# Shaping a nanobody against a YD repeat-containing protein

The starting design is a nanobody that lays its three binding loops, CDR1 to CDR3, against a YD repeat-containing protein from Prevotellaceae, mainly across a face of β-strands. All structures and outcomes here are computed, and none rests on a binding measurement.

Target, possibly a single domain: MSTIITTATIMAMYLNAAGSANSQYAYNADIENGQVNTMYVMNKSGNSLSGKLKYSYTYDAAGRLTAKTASRYNSLTGKYVPAFRLDFSYTADGYAVERCTWNSRNKSFNRPDSRTEYRHEMSNVMAVTNYEWSDAEGKMLTVDNMLVMTQTNEYLLAGQL

Starting nanobody: DVQLVESGGGVVQPGGSLRLSCVASGYAVGLLIVGWYRQAPGKEREKVAHIFFDGSTSYADSAKGRFTISRDESKNTVYLQMNSLRPEDTAAYYCRAWNPDEARIYWGQGTLVTVSS

The two are predicted to dock like this:
């Protein structure tokens, strides 16, 4: 069974988060052509909202999420500054996510500094392997392994979003 | 950025109990996969317990039946209730948050647990 990330996955996560009465955060999605283009995450303070994060999403022709770019709000300038990008790739039995940090000097994203692989083991079990780049060894090294037993793999996927 | 602050460690007799707390800030704890790890002197750091988005939990064999991980979203806090403590549970205990939304792992500074008579 192949797991893919779509606009429905993204919306499920943030609609649940937005429904919490005690949430410190507000969420606002910009939707175009049935797809979430941008998600704004804002801080709540009394009756006011202030910028925190902006997520920008891209999709392939099949509607699968291919990239998520995170930008942090700079309250001094009123602008969002890129922080990192997550790149999604899909396999027959799962998907992988690579994280690239923003290099403000070069105005570009660095090489991946981490990788997470999700592999379907059984109907309700995902194997999750985390890797981090090692400069000393010149390759990704495994830093964590988990078996996740959940009724809804969408929560695990939505946390990527 | 996520910050994690542990507390609740201390010295306790065998058979005793402690509750560890991990207070998260900068991100809603319900959107993190939070775990407790421990490192005894001269040993490698090992997994103890995790709590996932949907509230489901996972435990190391050494912790099953004695330890309980739980989450209080209103306080943005994850707990580890440790019962029936044994001398081999003596270790530094660390809170770890995996933020899949950022693809980043965060660690706390740790809290010491000593089980001795």
């Amino acid at each position: 069974m192949s797991t893919i990330i779509t606009t429905a996955t993204i919306m499920a996560m943030y609609l649940n988060a937005a429904g919490s009465a005690n949430s410190q955060y507000a969420y606002n999605a910009d939707i175009e052509n049935g797809q979430v283009n941008t998600m704004y995450v804002m801080n709540k303070s009394g009756n006011s909202l202030s910028g925190k994060l902006k997520y920008s999403y891209t999709y392939d022709a099949a509607g699968r999420l291919t990239a998520k770019t995170a930008s942090r709000y700079n309250s001094l300038t009123g602008k969002y500054v890129p922080a990192f990008r997550l790149d999604f790739s899909y396999t027959a039995d799962g998907y992988a996510v690579e994280r690239c940090t923003w290099n403000s000097r070069n105005k570009s994203f660095n090489r991946p500094d981490s990788r997470t692989e999700y592999r379907h083991e059984m109907s309700n079990v995902m194997a999750v392997t985390n890797y981090e780049w090692s400069d000393a060894e010149g390759k990704m090294l495994t830093v964590d392994n988990m078996l996740v037993m959940t009724q809804t793999n969408e929560y695990l996927l939505a946390g990527q979003l | 950025d996520v910050q994690l602050v542990e507390s609740g460690g201390g010295v306790v007799q065998p058979g005793g109990s402690l509750r560890l707390s991990c207070v998260a800030s900068g991100y809603a704890v319900g959107l993190l996969i939070v775990g407790w790890y421990r490192q005894a002197p001269g040993k490698e750091r090992e997994k103890v317990a995790h709590i996932f988005f949907d509230g489901s939990t996972s435990y190391a064999d050494s912790a099953k039946g004695r330890f309980t991980i739980s989450r209080d979203e209103s306080k943005n806090t994850v707990y580890l209730q440790m019962n029936s403590l044994r001398p081999e549970d003596t270790a530094a205990y660390y809170c770890r948050a995996w933020n899949p939304d950022e693809a980043r792992i965060y660690w706390g500074q740790g809290t010491l647990v000593t089980v001795s008579s």

Numbering runs sequentially along each chain. In CDR3, Trp98 lies on the target's Thr116, Asn130 and Met146, while Asp101 pairs with its Lys68. CDR2 reaches the target's Val148, and CDR1 its Met13 and Tyr25. The nanobody's Lys47 and Arg96 form salt bridges with target Asp144. Each variant is compared with the current lead, initially this design.

## 1. What does Leu31→Gly + Asp54→Phe + Asp101→His do?

It is predicted to strengthen binding, and becomes the current lead. In CDR1, Gly31 gives up leucine's contact with target Met13, while Phe54 in CDR2 only grazes target Ala158. His101 keeps touching target Leu161 but loses the aspartate's bonds to Tyr14 and Lys68. CDR1 trades hydrogen bonds to the target's Tyr25, Lys52 and Tyr55 for contact with Gln160 and Leu161. These exchanges do not readily explain the gain.

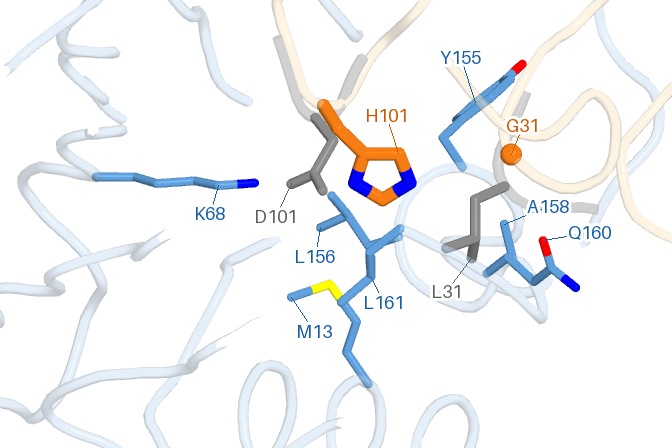
Asp101→His and Leu31→Gly near target Met13, Lys68 and Leu161, with old side chains gray, new ones orange and target residues blue. Here and below, any dashes link polar atoms that lie close in one sampled model; the discussion ignores those that don't recur across predictions.

## 2. How does Ile33→Glu + Ser56→Tyr + Arg104→Leu fare?

Predicted affinity is much lower, with no reliable placement of the nanobody. Ile33 in CDR1 brushes target Met146, and Ser56 in CDR2 has no consistent partner. Removing Arg104 should ease repulsion from target Arg99, but a glutamate beside a methionine may cost more.

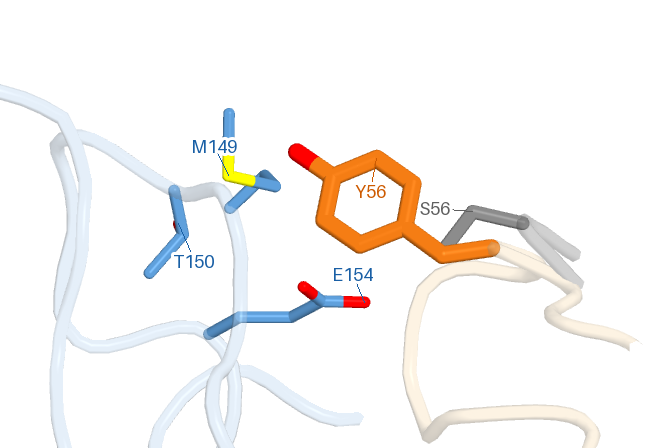
Ser56→Tyr, overlaid on the earlier pose, near target Met149, Thr150 and Glu154.

## 3. What follows from Phe54→Asn + Ala103→Asn?

The pair is predicted to weaken binding sharply, leaving the pose uncertain. In the current lead, Phe54 skims target Ala158, while Ala103 in CDR3 touches target Leu86 and bonds to Ser114 through its backbone. Both positions become more polar, but those contacts do not reveal the cause.

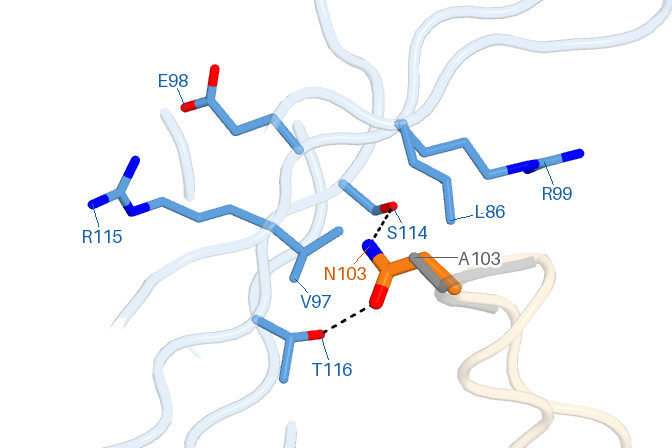
Ala103→Asn near target Leu86, Val97, Ser114 and Thr116.

## 4. What about Gly31→Arg + Phe54→Ile + Trp98→Tyr?

Predicted affinity falls steeply, and no dependable complex emerges. Trp98 covers the target's Thr116, Tyr118, Val128 and Met146 and hydrogen-bonds to Asn130. Tyrosine could put a hydroxyl against the nonpolar part of that patch, or Arg31 could crowd target Ala158 and Gln160. Ile54 cannot be judged separately.

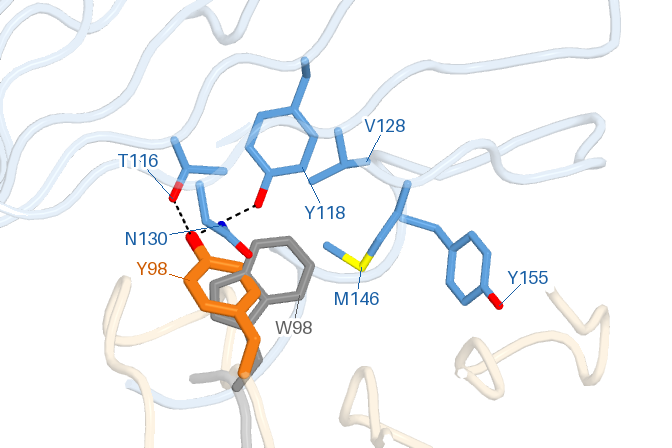
Trp98→Tyr near target Thr116, Tyr118, Asn130 and Met146.

## 5. Where does Gly30→Asn + Phe53→Met lead?

Binding is predicted to weaken greatly, with the pose unresolved. Gly30 in CDR1 sits near the target's Ala158 and Gly159, perhaps with little room for a side chain. Phe53 in CDR2 rests on target Tyr155 and Ala158, where flexible methionine may be a poor substitute for a flat ring.

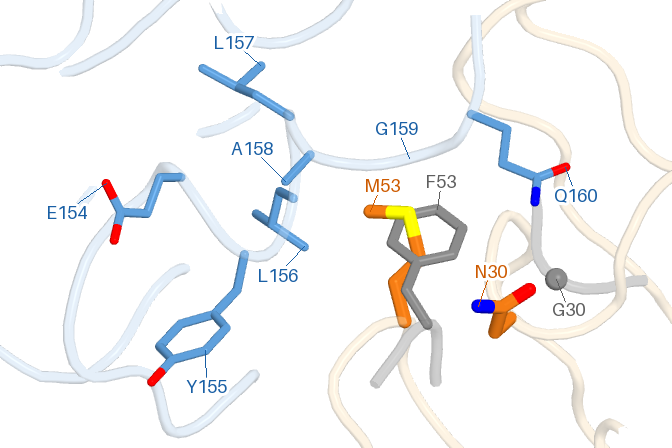
Phe53→Met and Gly30→Asn near target Tyr155, Ala158 and Gly159.

## 6. What comes of Ile33→Phe + Trp98→Phe?

Predicted affinity is higher, and this variant takes over as the current lead. Where isoleucine only brushed target Met146, Phe33 settles against Val128, Met146, Val148 and Tyr155. The smaller Phe98 keeps target Thr116 and Asn130, and the nanobody's Arg96 now hydrogen-bonds to Asn130 in tryptophan's place. The rings may work together, one filling hydrophobic surface that the other vacates.

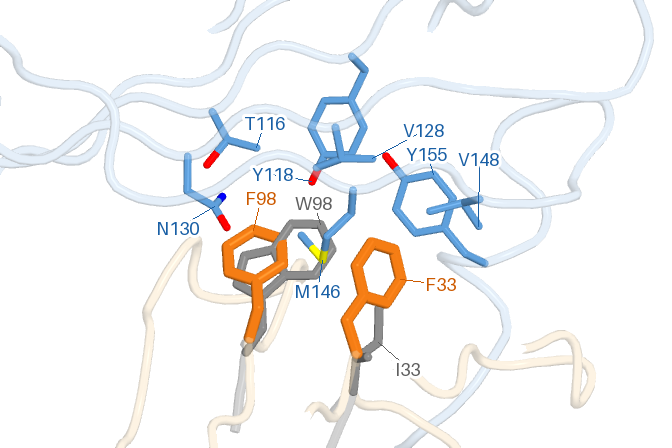
Trp98→Phe and Ile33→Phe near target Val128, Asn130, Met146 and Tyr155.

## 7. What does Gly31→Leu + Phe54→Asp + His101→Asp change?

Restoring these starting residues is predicted to weaken binding severely, and the placement becomes unreliable. In the current lead, His101 lies against target Leu156 and Leu161 and hydrogen-bonds to the backbone of Leu156 and Ala158, a donor role that charged aspartate cannot fill. Asp54 might also repel target Glu154, which Phe54 touches, and Leu31 adds bulk near Ala158.

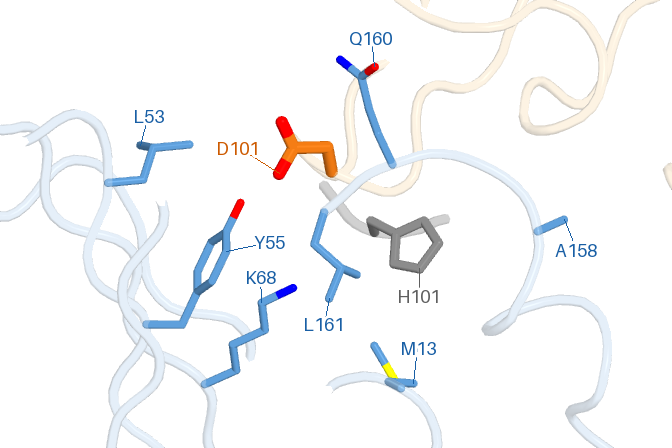
His101→Asp, overlaid on the earlier pose, near target Lys68, Ala158 and Leu161.

## 8. How does Phe52→Val + Ile105→Phe compare?

Predicted affinity is essentially unchanged, so the current lead stays. In CDR2, Val52 keeps target Val148 but loses Met146 and Leu147. In CDR3, Phe105 adds target Val143 to isoleucine's contact with Asn130. Some contacts elsewhere lapse, including that of Phe33 with target Tyr155, so gains and losses may cancel.

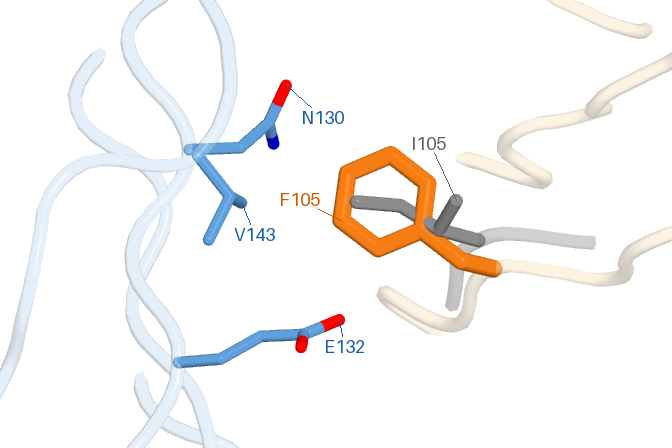
Ile105→Phe near target Asn130, Glu132 and Val143.

## 9. What happens with Phe98→Tyr + His101→Tyr?

Predicted affinity drops a long way, with no trustworthy pose. Tyr101 would be longer than histidine and lack the ring nitrogens suited to the target backbone at Leu156 and Ala158. Tyr98 adds a hydroxyl near target Thr116 and Asn130. It also appears in variant 4, which makes it suspect, though it is never tested alone.

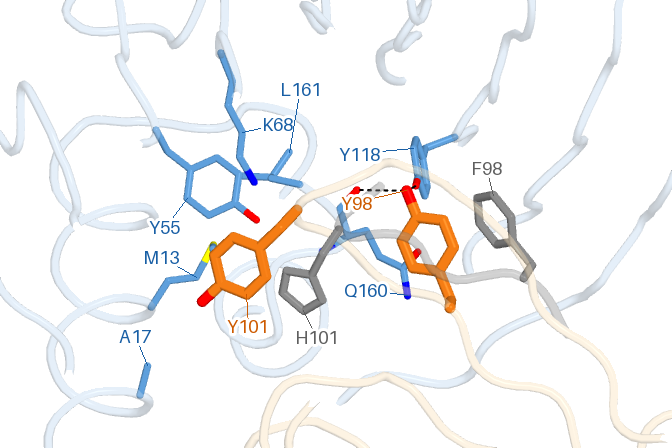
His101→Tyr and Phe98→Tyr near target Lys68, Tyr118 and Leu161.

## 10. What is the effect of Phe33→His + Phe52→Ile?

The variant is predicted to weaken binding markedly, and its position is uncertain. Both phenylalanines cover the target's Met146 and Val148. Since valine at 52 is tolerated in variant 8, the likelier cause is polar His33 on this hydrophobic patch.

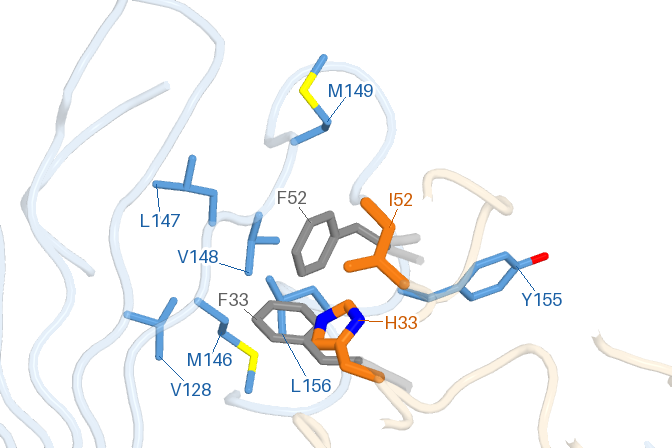
Phe33→His and Phe52→Ile near target Val128, Met146, Val148 and Tyr155.

## 11. And Gly26→Ile + Tyr27→Ala + Ser56→Pro?

Predicted affinity is far lower, without a credible pose. Alanine removes the CDR1 ring that leans on target Gln160 and hydrogen-bonds to its backbone. Gly26 has no regular partner and Ser56 touches target Met149, but isoleucine and proline both restrict the backbone and may distort their loops.

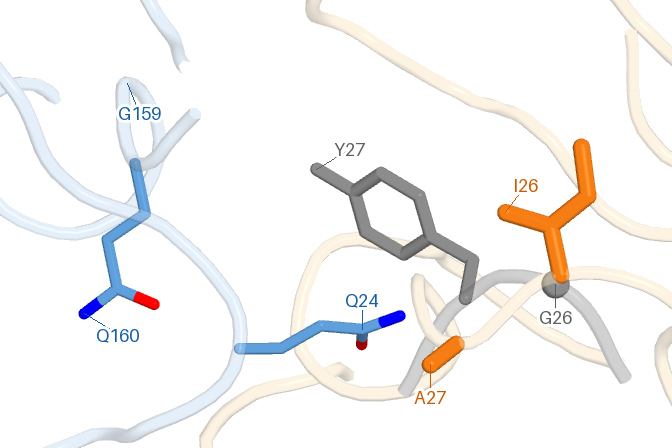
Tyr27→Ala and Gly26→Ile near target Gln24, Gly159 and Gln160.

## 12. What does Phe54→Asn + Ala103→Asn do in the current lead?

Here the pair is predicted to strengthen binding greatly, giving a new current lead. Asn54 exchanges contact with target Glu154 for a hydrogen bond to the backbone of Met149. Asn103 shifts from target Leu86 to Val97, keeps its backbone bond to Ser114, and adds side-chain bonds to Ser114 and Thr116.

These are the mutations of variant 3, now accompanied by Phe33 and Phe98. Those rings may seat the loops so that the amides can reach their partners.

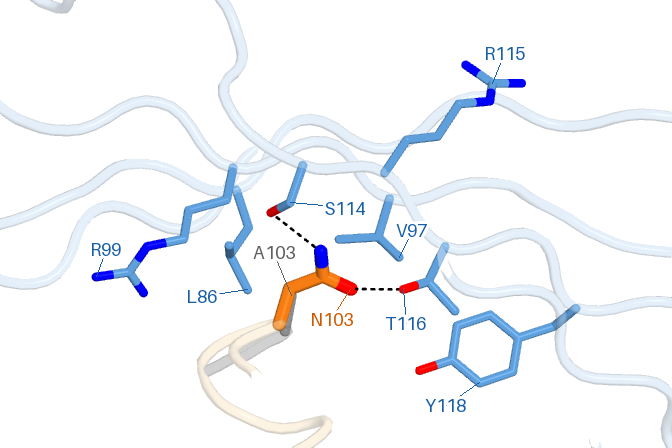
Ala103→Asn near target Val97, Ser114 and Thr116.

## 13. How does Asn103→Asp + Ile105→Arg turn out?

Predicted affinity is much lower. Yet Asp103 retains asparagine's contacts, and Arg105 keeps target Asn130 while adding Val143 and a salt bridge to Glu132. Phe53 loses target Thr150, but the contacts hardly explain so large a fall. Stripping water from the new charges may cost more than their bonds repay.

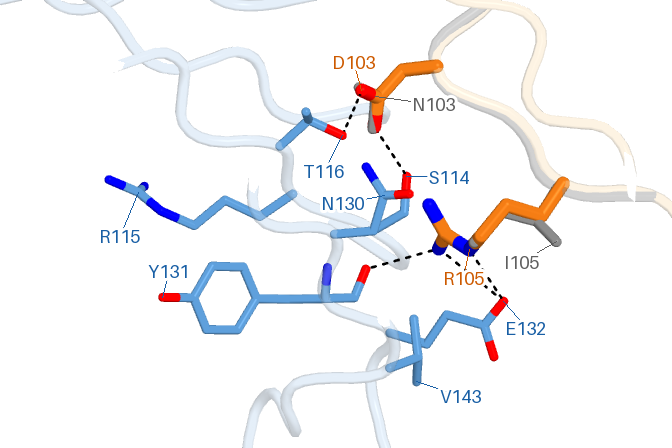
Asn103→Asp and Ile105→Arg near target Ser114, Thr116 and Glu132.

## 14. What results from Phe52→Pro + Glu102→Ile?

This is predicted to weaken binding. Pro52 keeps target Val148 but loses Met146. Ile102 in CDR3 preserves contact with target Phe84 and the backbone bond to Arg99, but removes a negative charge beside that arginine. Phe53 and Asn103 also lose contact with target Thr150 and Val97, respectively, suggesting that both loops shift.

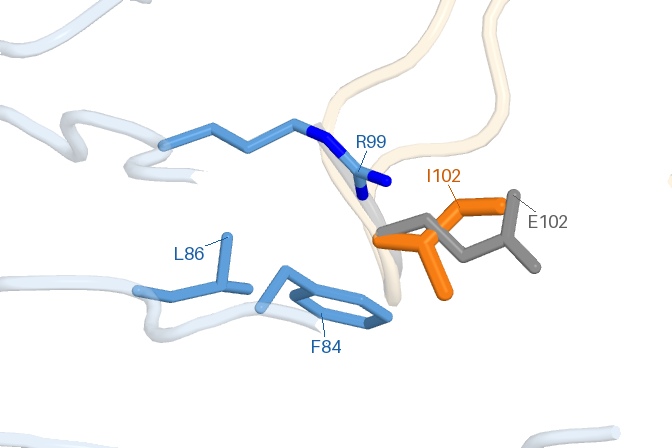
Glu102→Ile near target Phe84, Leu86 and Arg99.

## 15. What does Ser56→Thr + Arg96→Thr bring?

Predicted affinity declines sharply, and the pose is again in doubt. Ser56 only skims the target's Val148 and Met149, whereas Arg96 in CDR3 forms a salt bridge with Asp144 and a hydrogen bond with Asn130. Threonine has neither arginine's reach nor its charge, making position 96 the more probable cause.

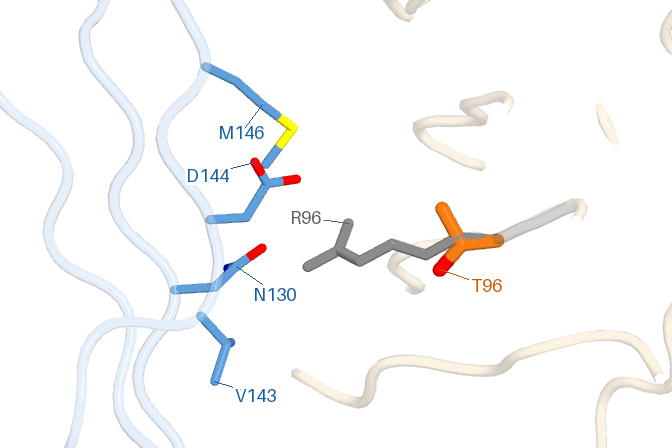
Arg96→Thr, overlaid on the earlier pose, near target Asn130 and Asp144.

## What does this target want from a binder?

Variant 12 is the best overall, with a confidently modelled interface and much higher predicted affinity than the start. It carries Leu31→Gly + Ile33→Phe + Asp54→Asn + Trp98→Phe + Asp101→His + Ala103→Asn.

Final nanobody: DVQLVESGGGVVQPGGSLRLSCVASGYAVGGLFVGWYRQAPGKEREKVAHIFFNGSTSYADSAKGRFTISRDESKNTVYLQMNSLRPEDTAAYYCRAFNPHENRIYWGQGTLVTVSS

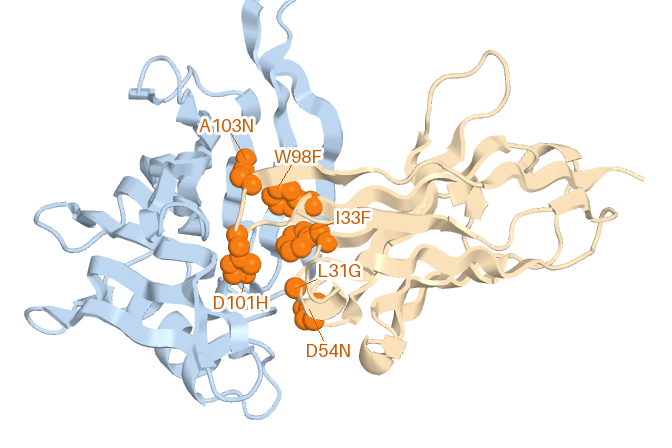
The final complex, with the target pale blue, the nanobody pale orange and side chains that differ from the start as orange spheres.

The predictions favor hydrophobic cover for the target's Met146, Val148 and Tyr155, supplied by the nanobody's Phe33, Phe52 and Phe53, with Phe98 alongside on target Thr116 and Asn130. Positions 52 and 105 allow some exchange of nonpolar residues.

Around that core, they favor neutral hydrogen-bonding side chains: Asn54 for the target's Met149 backbone, His101 for its Ala158 backbone, and Asn103 for its Ser114 and Thr116. The asparagine pair helps only with Phe33 and Phe98 present. Lys47 and Arg96 supply positive charge for target Asp144, and Tyr27 holds target Gln160.

The predictions argue against polar residues at 33, tyrosine at 98, bulk at 30 and 31, proline in CDR2, new charges at 103 and 105, and removing Arg96. Because every variant combines mutations, each of these single-position preferences remains an inference.